# Side-chain choices in a minibinder for a 50S rRNA methyltransferase

The target is a 50S rRNA methyltransferase from Gammaproteobacteria.

Target sequence: MSDSPLDDSPLQTVKLSLDDTIQFRCHKEIACFNECCKRIDITLTPYDILRLKKRFGLTSNEFLAQYTLPYEMDGDGMPGVKIKTADDNPACPFLSEEGCSVYEDRPTVCRYYALGLMSMRHENSSTDEDTYFLIKEDHCLGHNEPRTITVRDYRKEQVVDQYDEMNREWRQIILKKRSAGPTIGKPTPRSFQFFFMGSYNLDGVRDFVLSDGFSDVYDLDAATVEQLKTDEVALLKFSFKLLKQVLFGENTIPVKGDAMQKRVQRRREQVKAEPDNPNKDYAGPEMV

Starting minibinder: MTEEELKALIKLLLSVIIKLMKKASPDDEEEYKEVKKLIDTLFKIINELQEKNGVDFTIYFRIN

Every structure and outcome here comes from computer prediction, and none has been measured.

## The binder's strand

What happens when D56K reverses a charge on the binder's strand?

Prediction: The substitution is tolerated, with no appreciable change, and the starting design remains the current lead. Both side chains rest against target L175 and S179, and the backbone hydrogen bond to target R121 persists.

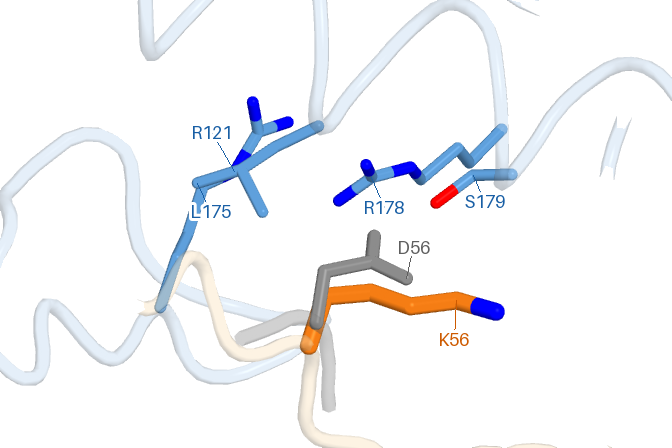
D56K near target R121, L175 and S179, with the old side chain in gray, the new one in orange and target residues in blue. The close-ups each come from a single predicted structure, whose polar contacts are dashed; the text counts only contacts that most of the models share.

How does Y60I, further along the strand, affect the interface?

Prediction: Affinity increases greatly, and this candidate becomes the current lead. Isoleucine keeps tyrosine's backbone hydrogen bond to target L117 and its packing against L117 and R171, while adding target Y112. A compact, branched hydrocarbon probably fits this spot better than an aromatic ring.

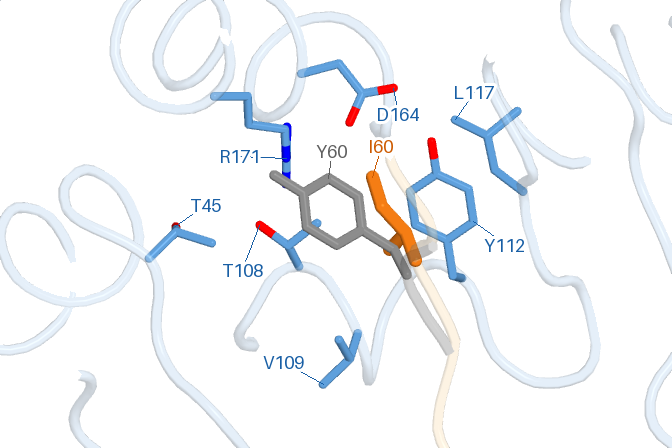
Y60I among target V109, Y112, L117 and R171.

What does D56K do with I60 in place?

Prediction: Here it is advantageous and is carried forward. Lysine keeps aspartate's contacts with target R121 and L175, so these do not explain the gain. Elsewhere, binder N47 meets target R178, while binder V16 leaves target L6. A substitution's predicted effect can depend on the surrounding sequence.

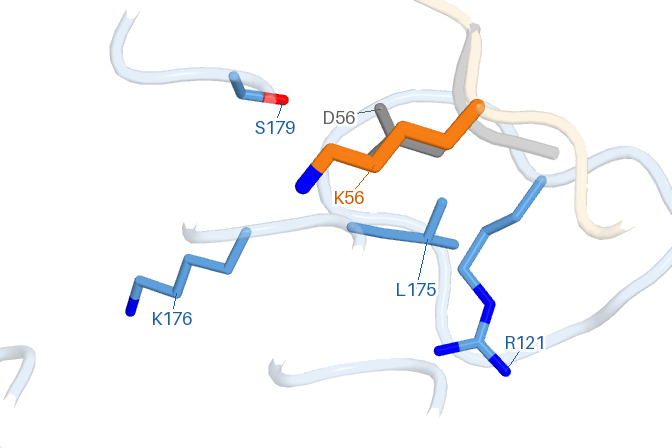
D56K beside target R121, L175, K176 and S179.

## Helix, loop and strand contacts

How does the binder's first helix respond to I18Y?

Prediction: The substitution is damaging and is set aside. Isoleucine touches target P10 and L11, but tyrosine reaches only P10. Binder S15 also loses contact with target S9 and L11. Although binder K11 gains contacts, the larger ring may disturb how the helix sits against this target loop.

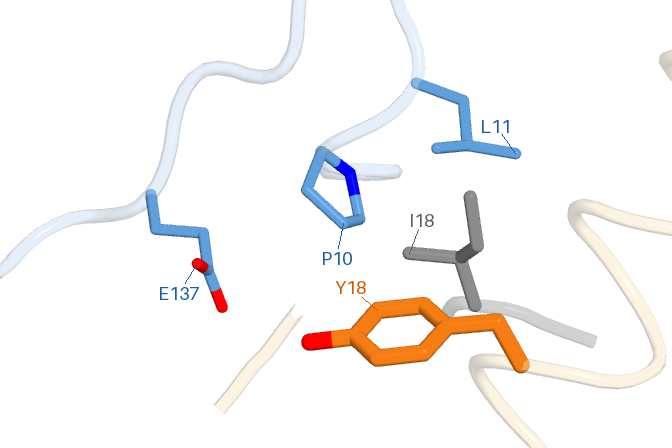
I18Y next to target P10, L11 and E137.

What follows from R62V in the loop after the binder's strand?

Prediction: Affinity decreases sharply, and the candidate is dropped. Arginine hydrogen-bonds to the backbone of target C36 and lies against I42, V109, C110 and Y113. With valine, the complex cannot be modelled reliably, so its contacts are unknown. Valine presumably lacks both the reach and the hydrogen-bond donor this pocket calls for.

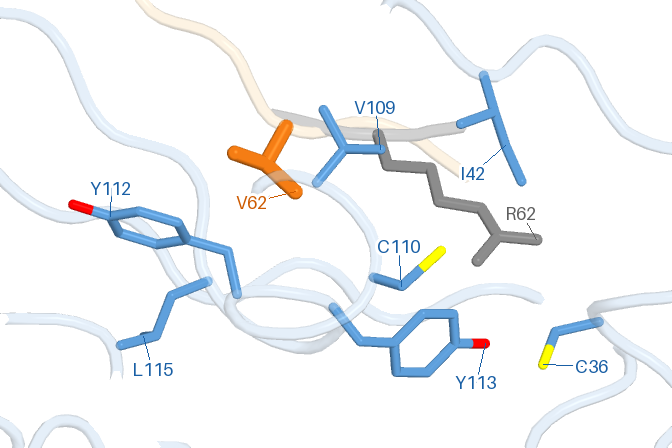
R62V with target C36, I42, V109, C110 and Y113.

How does the binder's strand fare with I60F?

Prediction: This is strongly damaging, so I60 stays. Phenylalanine adds target T45, T108 and V109 and keeps Y112 and R171, but loses side-chain packing against L117. Touching more residues need not mean fitting better. Both aromatics tried here trail isoleucine by a wide margin, which suggests that shape matters.

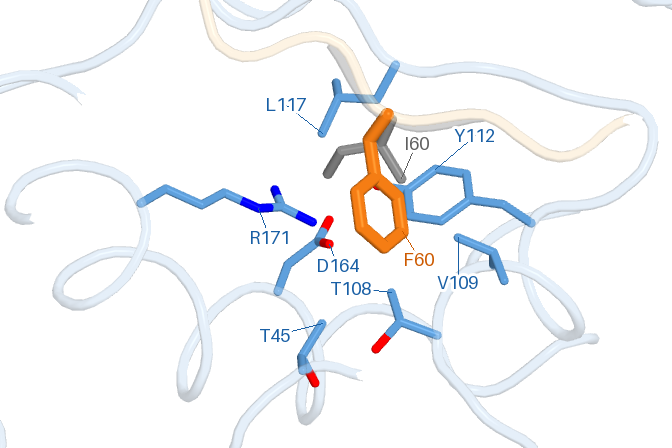
I60F among target T45, T108, V109, Y112, L117 and R171.

What is the effect of I63K in the binder's terminal loop?

Prediction: It is expected to reduce affinity and is not kept. Isoleucine sits against target P10 and E137, whereas lysine leaves both for target D41, without forming a salt bridge. Binder K11, L14 and S15 also lose their packing against target L11. The nonpolar side chain may help hold this region together despite the acidic residues nearby.

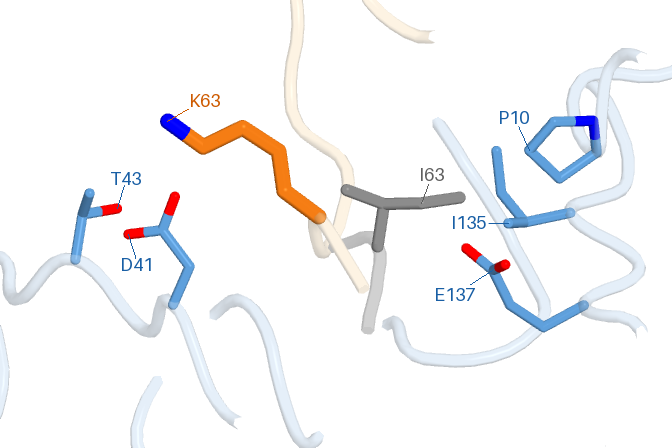
I63K near target P10, D41, I135 and E137.

What happens when binder position 62 takes lysine, in R62K?

Prediction: The substitution is tolerated, with affinity about level, and the current lead keeps arginine. Lysine reproduces the hydrogen bond to target C36 and the packing against I42, V109, C110 and Y113. A long, flexible chain with a positively charged tip appears to be what counts.

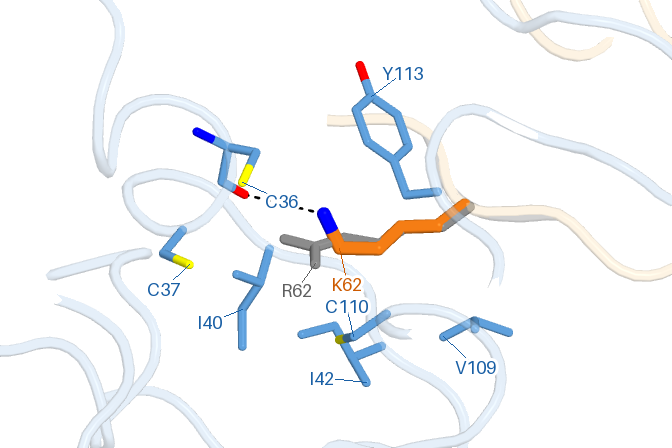
R62K with target C36, I42, V109, C110 and Y113.

What does T58L do in the middle of the binder's strand?

Prediction: Affinity decreases, so threonine stays. Leucine keeps the backbone hydrogen bond to target S119 and the contact with R171, and adds L175. However, binder N47 loses target R178 and binder S15 loses target L11. The extra bulk may shift the binder, or threonine's branching near the backbone may better suit a strand.

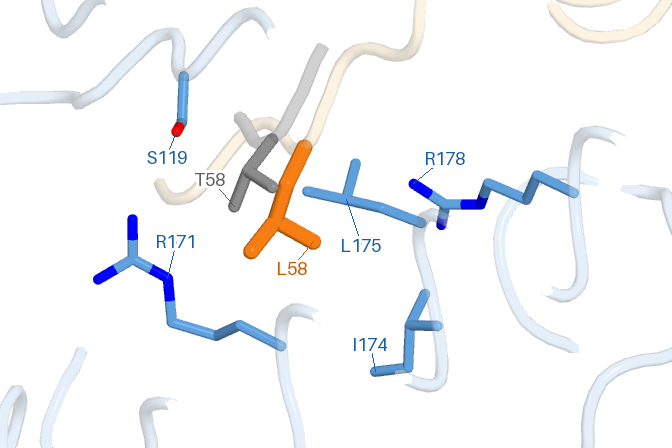
T58L near target S119, R171, L175 and R178.

## The target's N-terminal segment

How does L12F play out on the binder's first helix?

Prediction: It is tolerated but brings no clear benefit, leaving the current lead unchanged. Leucine and phenylalanine each touch only target L6, so either hydrophobic side chain seems adequate.

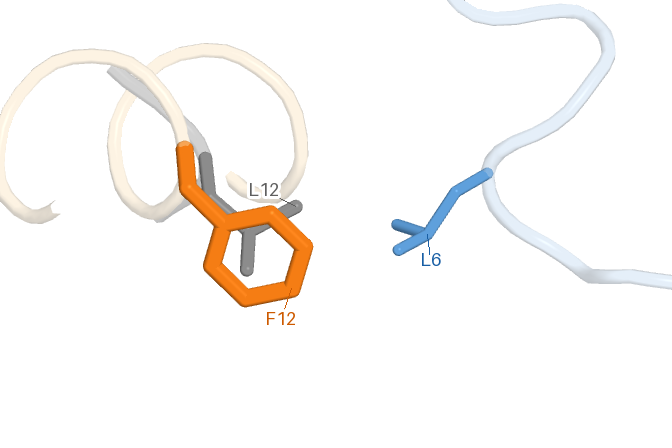
L12F beside target L6.

And K19Y, two turns along the same helix?

Prediction: The substitution is expected to enhance affinity and joins the current lead. Lysine touches target P5 and hydrogen-bonds to the backbones of S4 and P5. Tyrosine gives up those bonds and lies against P5, D8 and S9, while binder K11 gains a hydrogen bond to the backbone of target V14. The broad ring plausibly gives this segment a better surface to rest on.

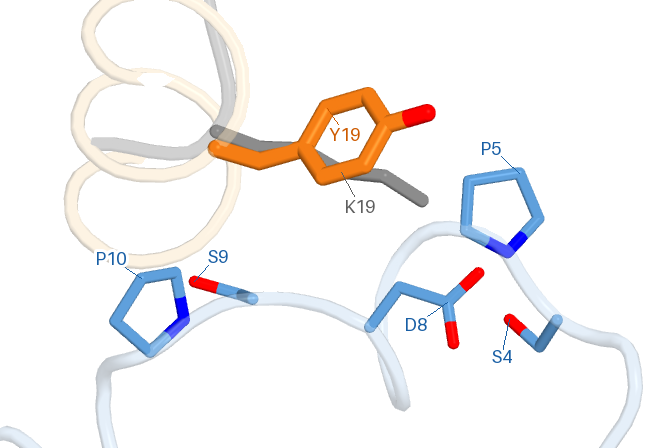
K19Y alongside target S4, P5, D8 and S9.

## The binder's terminal loop

What does the pocket around binder position 62 make of R62Y?

Prediction: The substitution is severely damaging and is discarded. No dependable binding arrangement emerges to compare with arginine's hold on target C36 and the surrounding pocket. Tyrosine is large and can donate a hydrogen bond, but it probably lacks the flexibility or charge that arginine and lysine share.

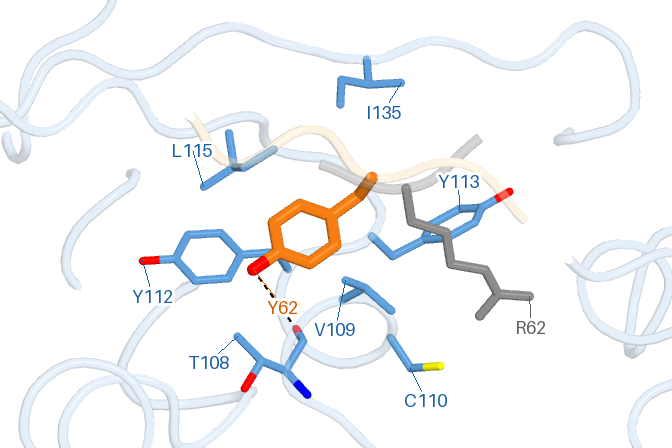
R62Y near target V109, C110, Y112 and Y113.

What comes of N64K at the binder's C-terminus?

Prediction: Affinity is essentially unchanged, and N64 is retained. Lysine trades asparagine's side-chain hydrogen bonds to target E137 and H139 for a salt bridge and hydrogen bond with E35. Packing against target C36 and H139 survives, and the two sets of polar contacts may simply balance.

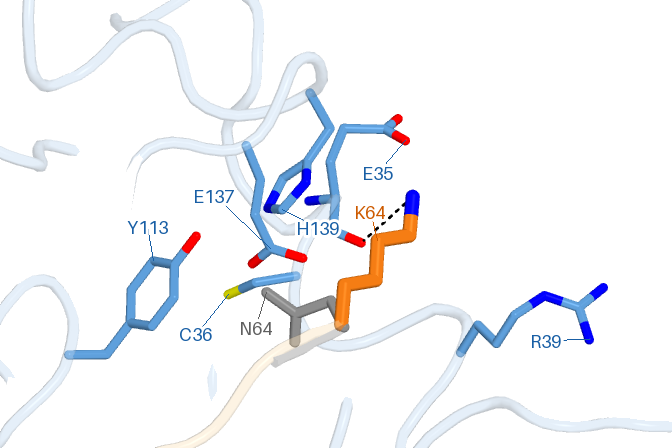
N64K among target E35, C36, E137 and H139.

## The helix against the target's strands

How does K11L alter the face of the binder's first helix?

Prediction: It is advantageous and enters the current lead. Lysine touches target L11 and T13 and hydrogen-bonds to the backbones of T13 and V14. Leucine instead packs against target K15, M118 and F133, and binder K7 also gains M118. Covering this largely nonpolar patch seems to outweigh the lost hydrogen bonds and binder L14's lost contacts with target L11 and F133.

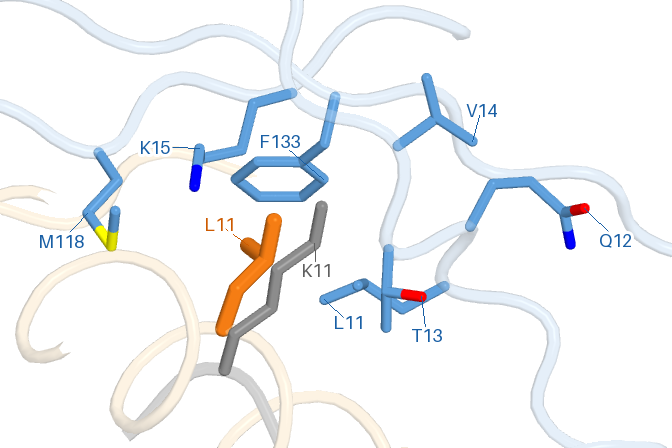
K11L with target T13, V14, K15, M118 and F133.

## What this target wants

The best design combines K11L, K19Y, D56K and Y60I, and is predicted to bind far better than the starting design.

Final minibinder: MTEEELKALILLLLSVIIYLMKKASPDDEEEYKEVKKLIDTLFKIINELQEKNGVKFTIIFRIN

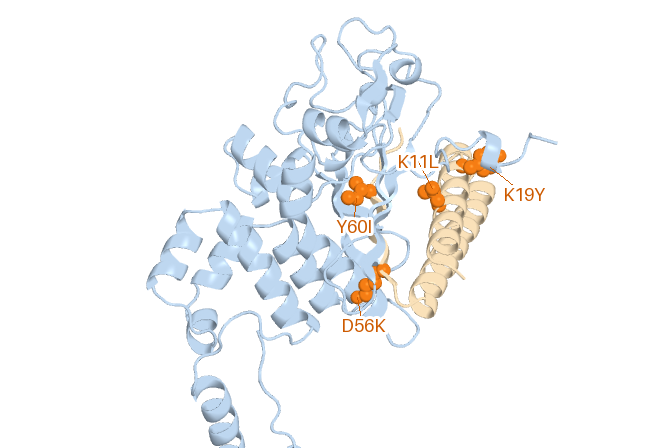
The final complex, with the target in pale blue, the binder in pale orange and side chains that differ from the start as orange spheres.

The predictions favor a binder strand whose backbone at positions 56, 58 and 60 pairs with target R121, S119 and L117. Along it, they prefer lysine at 56 once I60 is present, threonine over leucine at 58, and isoleucine over tyrosine or phenylalanine at 60.

In the binder's terminal loop, they favor arginine or lysine at 62 to reach target C36, and argue strongly against valine or tyrosine. Position 63 does better with isoleucine than lysine, while 64 accepts asparagine or lysine.

On the binder's helix, the predictions favor leucine at 11 against target M118 and F133, isoleucine over tyrosine at 18, and tyrosine at 19 along the target's N-terminal segment. Position 12 takes leucine or phenylalanine. Above all, they favor a side chain shaped for its site, and discourage adding bulk merely to touch more of the target.